# Mutations in a minibinder against a Rhizobium response regulator

A leucine near the start of a helix, set between a proline and an isoleucine, gives a hydrophobic center to this site on a response regulator from Rhizobium sp. TH2. An 89-residue minibinder was modelled against it. All structures and effects described here were computed, and none comes from a binding experiment.

Target sequence: MTDNQPIALVVDDEPLIRMDTANMVAEEGFDVIEARTVEDAFKFLTDYPSLKLVVTDIETPGYMTGCQLAWEVANRWPHICVVVASGAARPVDGDLPPSAIFVAKPISQDVVHEAIEEYCHCDAR

Starting binder sequence: QYNLEYYRALLEFLASLFGFPPEDFSPDEIYNIVNKFFTEYTEEDFDRLVDEYFEKELAKAESPEEEQKLKTLKRAAKRVFKRMKKRLQ

Predicted starting complex, target first:
């Protein structure tokens, strides 16, 4: 059986926020994998080469930050669209790869939709 | 997505709302406590409890960063509870 839904990875250490983000990304037509840490996110990126989207909190625990994750994805998996969410002030120029999309927390369904439709070419086709 | 991890996160948040310790519950106890809560409380009750809790927490916030984290968590909590309530109908 062929699964036509693209796969997204949602990374956030706060369980309620991660659940909320995953639900919004699923509403956009993605199958969603959830990770609590950047370390787990890298395992999923390696194991699921068909991933099309990463949505990550910039302030993640573990050995790497969300900015480091965004750079690693941009460098190693340039076909994957990266959306970075932050509750803090907008990241300083150069902290994120140029291809990454910044969204402010709290995330809304409309913001997720716009990030995917206008700035990413990874949709539910 | 009604697995144990999600129920544990819900229990921990409920524990914060009602002021009880969240640890030392078995999986069956976690499911029973969370399901009983969703049986006994309406969506309007959830919204009121969440609003009251976060009003107190925001009054204690000492930085814009703390305020933004609390606002993000508040919105997420309301949406997650609304979705969970619908799924348990």

In the starting model, binder helix 1 placed Y6, A9 and F13 against target M19, P15 and L16, respectively. Helix 4 supplied the rest of the interface, running from the target's loops at G87 and K105–I107 across its I17, L16 and D20 to N23 and E27. All mutations were in the binder, and each mutant was built on and compared with the incumbent, the best design up to that point.

## E5I+Y6F+L73Y+R75K

E5I+Y6F+L73Y+R75K was strongly disfavored by the calculation. In the incumbent, binder E5 formed a salt bridge with target R36, Y6 lay against M19, L73 against E14, L16 and I17, and R75 against P106. The mutant could not be placed reliably, so its contacts were unknown. Removing a charge pair or crowding position 73 with a ring could each have contributed.

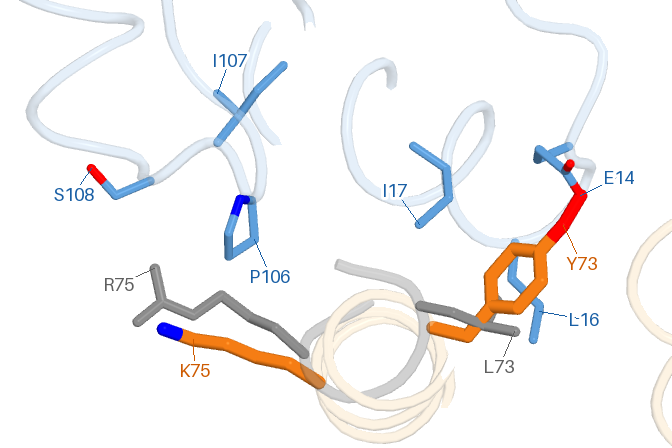
L73Y and R75K near target E14, L16, I17 and P106, with old side chains in gray, new ones in orange and target residues in blue. In every panel, a dashed line is a polar contact in that particular model; only those that persist from model to model count as bonds in the text.

## F13D+L73P

Predicted affinity was far lower for F13D+L73P. Binder F13 and L73 had both covered target L16, but neither replacement kept a consistent contact, and the binder adopted a different pose. Aspartate is a poor partner for leucine, and proline disrupts helical backbone hydrogen bonding, so either mutation could have undone the arrangement.

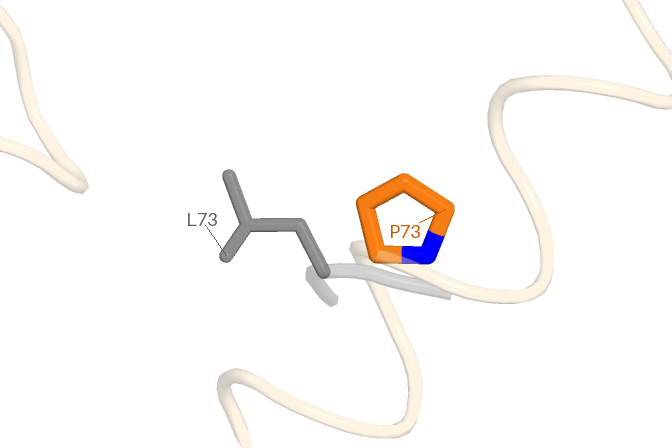
L73P, with the old binder superposed on the new pose and no target residue near enough to draw.

## Q68Y+L73W

The Q68Y+L73W mutant ranked worse. Binder Y68 retained the glutamine's contact with target G87 and its hydrogen bond to the K105 backbone, and also lay against K105 and P106. W73 still met target L16 and I17 but lost E14. Binder T72 meanwhile separated from target I17, and R79 from M24, suggesting that the larger rings disturbed the seating of helix 4.

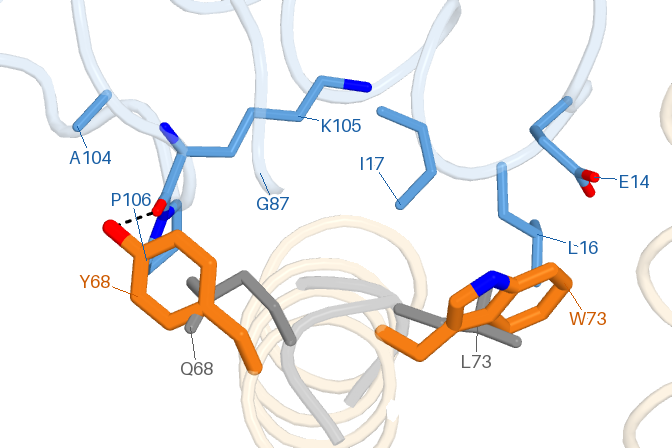
Q68Y and L73W among target E14, L16, I17, G87, K105 and P106.

## R87Q+L88A

R87Q+L88A was predicted to bind more tightly and became the incumbent. Both positions lay at the end of binder helix 4 and had no persistent contact with the target before or after mutation. The interface contacts therefore offered no explanation for the gain.

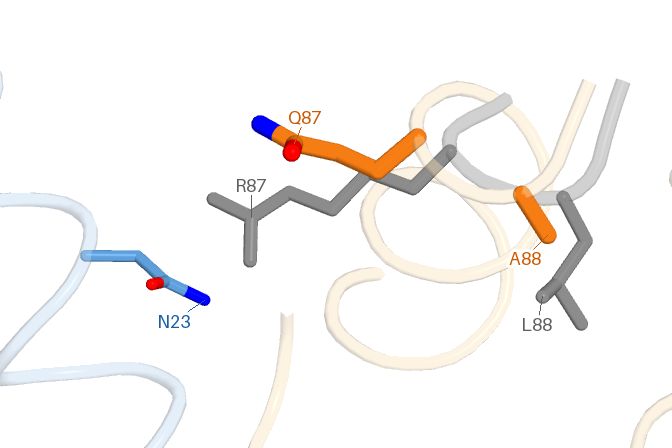
R87Q and L88A, shown with target N23.

## E5W+A9I+T72Y+A77F

The calculation heavily disfavored E5W+A9I+T72Y+A77F and gave it no dependable pose. In the new incumbent, binder E5 paired with target R18, and T72 rested on I17 and K105. Binder A9 only grazed target P15, L16 and M19, as A77 did L16. Every replacement was larger, so crowding was plausible, though it could not be traced to one position.

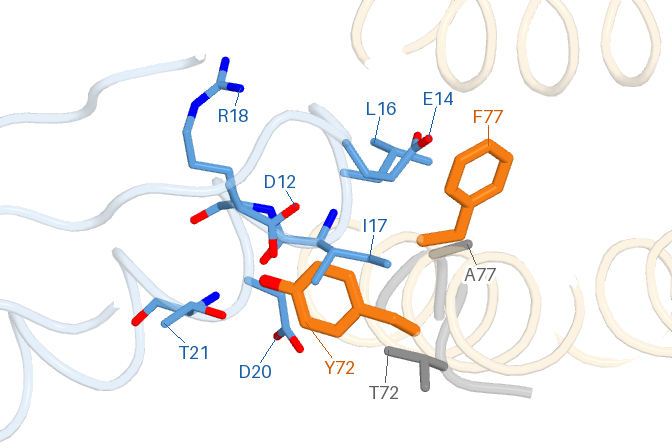
T72Y and A77F superposed on the earlier pose, near target E14, L16, I17 and D20.

## E5S+E23K+K71E+A76S

E5S+E23K+K71E+A76S ranked better and was carried forward. Binder S76 kept the alanine's contacts with target I17 and D20 and added a hydrogen bond to D20, while binder A9 settled against target M19. E5S gave up the salt bridge to target R18, K71E lost a faint contact with P106, and binder position 23 remained away from the interface.

Serine offers a hydroxyl for little extra volume, which suits a close approach to a carboxylate. The new bond was thus an attractive explanation, but A76S was never tested alone.

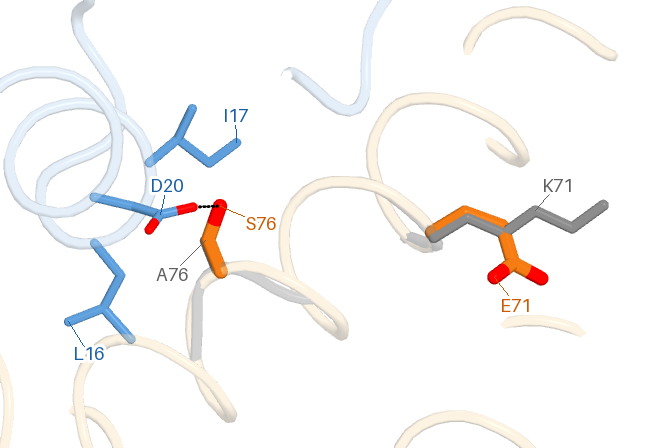
A76S and K71E, shown with target L16, I17 and D20.

## F13V+S76E

F13V+S76E was expected to hurt binding severely, and its placement on the target was uncertain. Valine shortened the binder side chain that had covered target L16. Glutamate replaced the serine that had touched target I17 and donated a hydrogen bond to D20, and would probably have brought two negative charges together. Either mutation could have accounted for the loss.

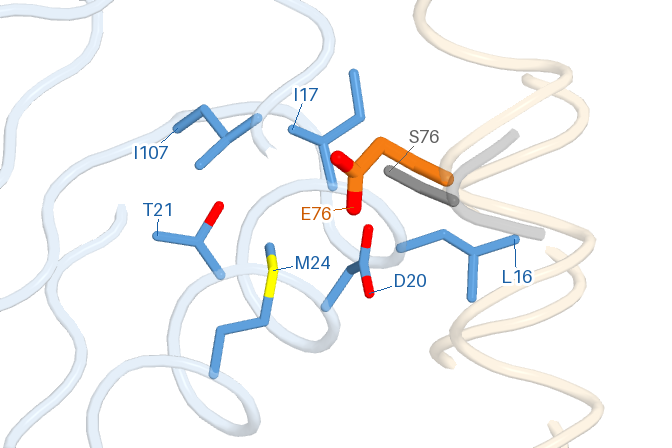
S76E superposed on the earlier pose, near target L16, I17, D20 and I107.

## R75I

R75I was favored by the calculation and became the incumbent. Both arginine and isoleucine lay against target P106, but a compact hydrocarbon side chain may suit the proline ring better than a long, flexible, charged one. Elsewhere, binder K69 gained a salt bridge to target E59, and binder E65 lost contact with target A88. The gain belonged to this one mutation, although part of its effect may have been indirect.

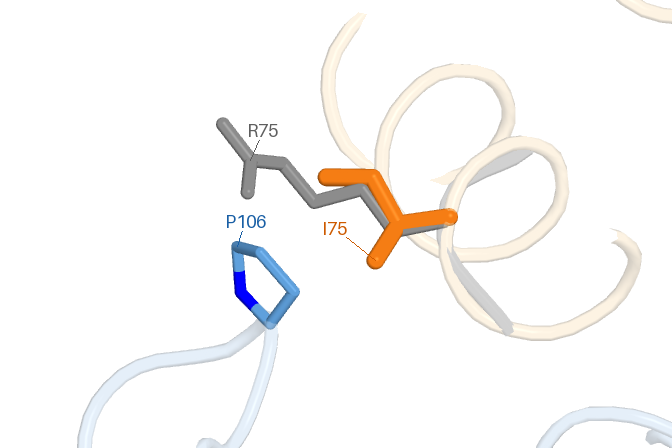
R75I beside target P106.

## S76Y+R83W

Predicted affinity fell sharply with S76Y+R83W. Binder Y76 still touched target I17 and D20 and extended to K105 and P106, but exchanged the hydrogen bond with D20 for one to the I107 backbone. W83 added target M19 to the arginine's contact with N23.

The surrounding interface also shifted. Binder A9 moved from target M19 to P15, binder M84 met M19, and binder Q68 lost both G87 and its bond to the K105 backbone. The rings apparently gained their contacts at the expense of the existing fit.

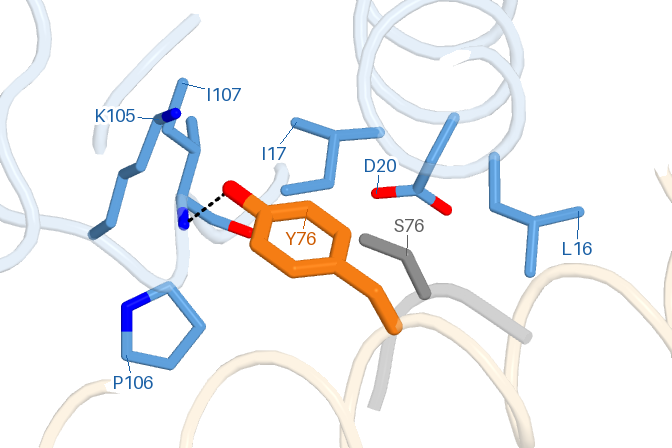
S76Y among target L16, I17, D20, K105, P106 and I107.

## Y2T

Y2T left predicted affinity essentially unchanged, and the incumbent was retained. Binder Y2 had only brushed target N23, and threonine made no lasting contact. Binder Q1 came to rest on target E34 and hydrogen bonded to its backbone, while the bridge from binder K69 to target E59 disappeared. The ring at this peripheral position seemed dispensable.

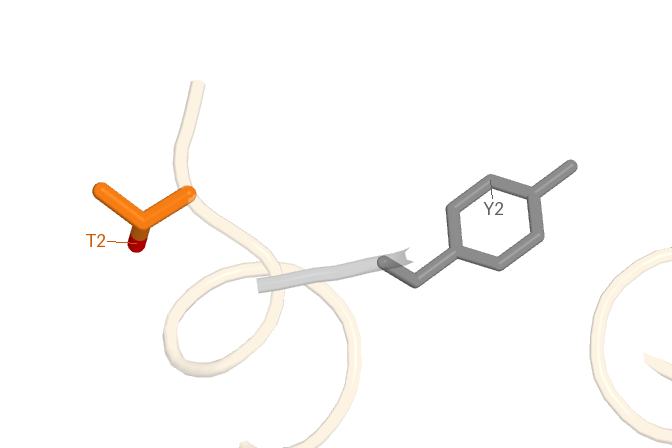
Y2T, with the old binder superposed on the new pose and no target residue within drawing range.

## A77L

A77L was predicted to bind much more weakly. The binder's alanine had just reached target L16, and leucine made fuller contact with it, with no other change in contacts to explain the loss. Pairing two leucines would ordinarily seem favorable. One inference was that position 77 had little spare room, so that added bulk strained the interface or the binder's own packing.

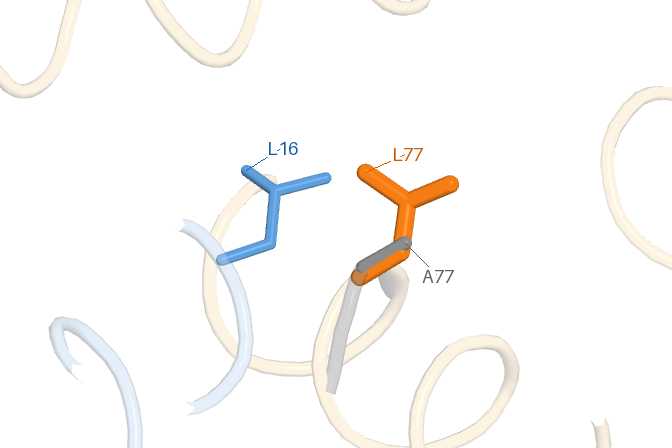
A77L beside target L16.

## A77M+R83N

The A77M+R83N mutant ranked far worse. Methionine also increased contact with target L16, whereas the shorter N83 kept only a glancing contact with target N23, and binder K69 lost its bridge to target E59. R83N may have contributed, but the result agreed with the leucine and phenylalanine mutants in suggesting a size limit at binder position 77.

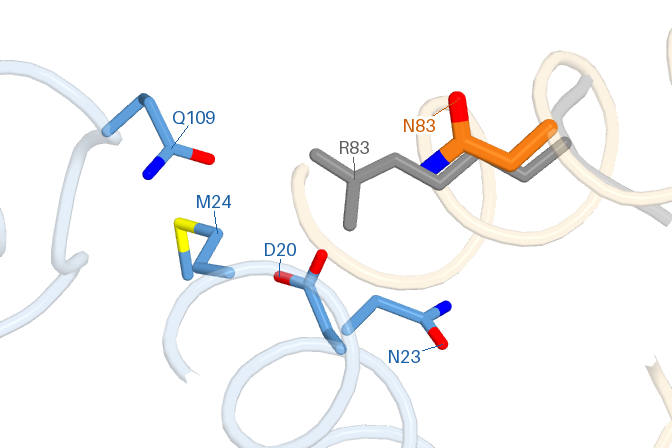
R83N near target D20, N23, M24 and Q109.

## L10F+T72M+R79Y+V80T

L10F+T72M+R79Y+V80T was strongly disfavored by the calculation, which found no trustworthy binding geometry. Binder R79 had formed a salt bridge with target D20, lain against M24 and hydrogen bonded to the I107 backbone. Tyrosine could not have supplied its charge.

The other mutations enlarged binder L10 at the fringe of target L16, lengthened T72 against I17, K105 and P106, and made V80 more polar beside M19 and D20. Loss of the arginine was a likely contributor but was not isolated.

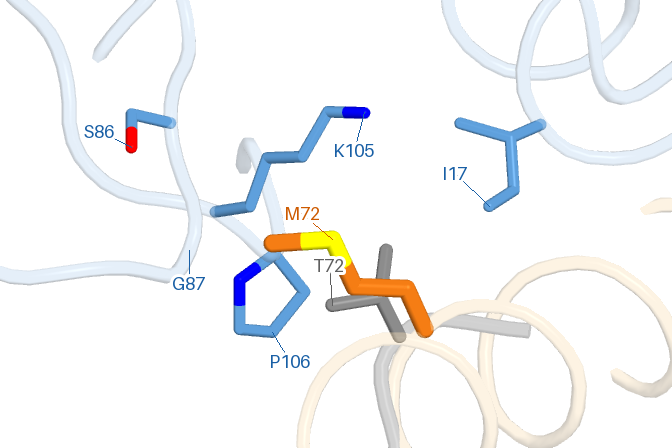
T72M superposed on the earlier pose, near target I17, G87, K105 and P106.

## L10I+F13D

Much weaker binding was predicted for L10I+F13D. Binder position 10 lost its marginal contact with target L16. D13 still touched L16, but presented a carboxylate where a nonpolar ring had been. Binder A9 also left target M19, and the K69 bridge to target E59 was absent. As with the earlier replacements of F13, poorer hydrophobic cover of L16 was a reasonable explanation, though a second mutation was again present.

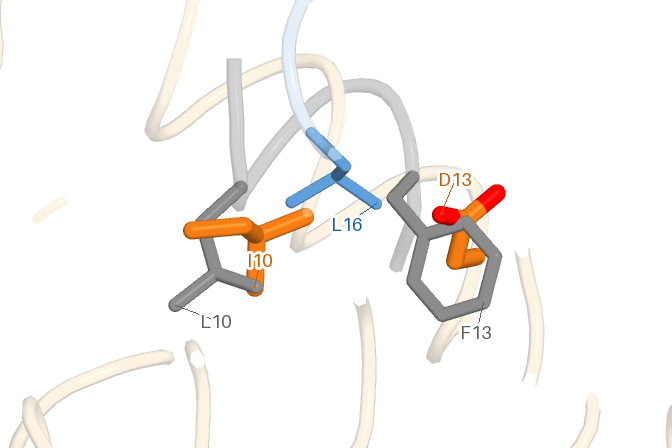
F13D and L10I beside target L16.

## T72V

T72V ranked about level with the incumbent, which stayed in place. Valine has nearly the shape of threonine and preserved its contacts with target I17, K105 and P106, suggesting that shape mattered more here than the hydroxyl. Binder K69 lost target E59 and binder R79 lost target M24, with little net effect.

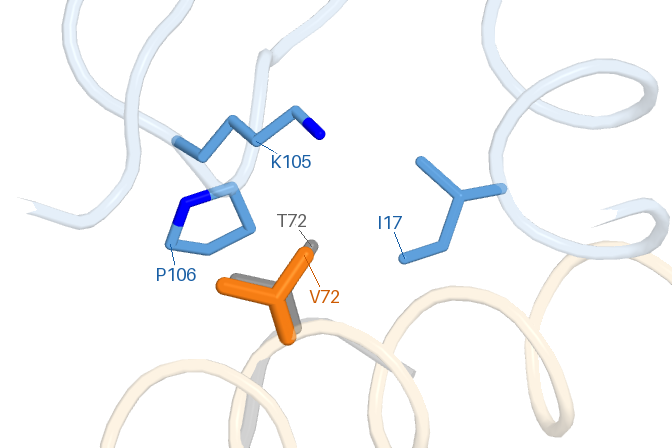
T72V against target I17, K105 and P106.

## Y6A

The calculation was largely indifferent to Y6A, and the mutation was not kept. In the incumbent, binder Y6 lay against target M19 and E34 and hydrogen bonded to E34. Alanine retained only M19, while binder A9 lost target M19 and R79 lost M24. The tyrosine's interactions therefore appeared to add little, perhaps because water could satisfy E34 equally well.

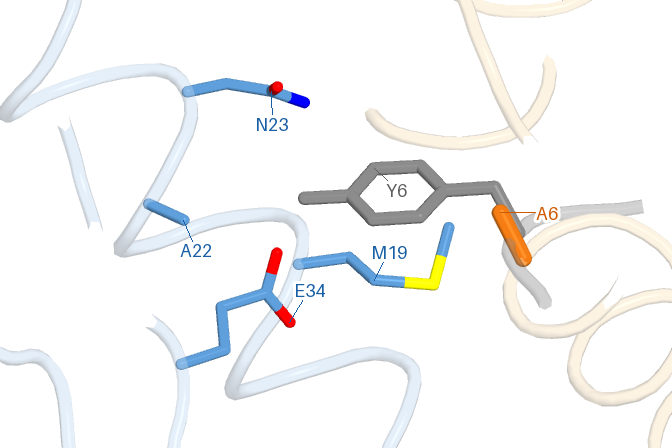
Y6A near target M19, A22, N23 and E34.

## The final design and the target's preferences

The best design was the incumbent established by R75I, carrying E5S+E23K+K71E+R75I+A76S+R87Q+L88A. It ranked far better than the starting binder, and its interface was predicted with confidence.

Final binder sequence: QYNLSYYRALLEFLASLFGFPPKDFSPDEIYNIVNKFFTEYTEEDFDRLVDEYFEKELAKAESPEEEQKLETLKISAKRVFKRMKKQAQ

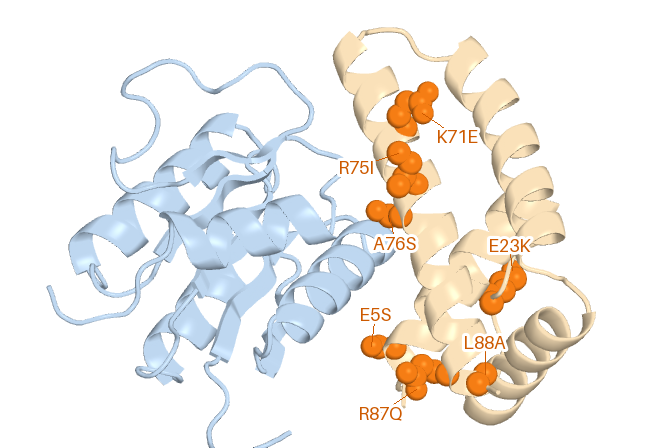
The final complex, with the target in pale blue, the binder in pale orange and side chains that differ from the start as orange spheres.

The predictions favored nonpolar cover for target L16, I17 and M19, supplied by binder F13, L73 and V80, and a small serine at binder 76 beside R79, both engaging target D20. Binder Q68 bonded to the target's K105 backbone, and R83 lay against N23. Support for these choices came from contacts and combined mutations. Single mutations gave firmer evidence: isoleucine was preferred to arginine at binder 75 over target P106, threonine and valine served similarly at 72, and alanine was strongly preferred to leucine at 77. The binder's tyrosines at 2 and 6 and its salt bridge to target E59 seemed optional.

The calculations disfavored added bulk at binder 77 and, in combination with other mutations, large side chains at 72, 73 and 76, proline at 73, and acidic residues facing target L16 or D20. On balance they favored a closely seated helix 4 with modest side chains at its center and R79 reaching the target's aspartate.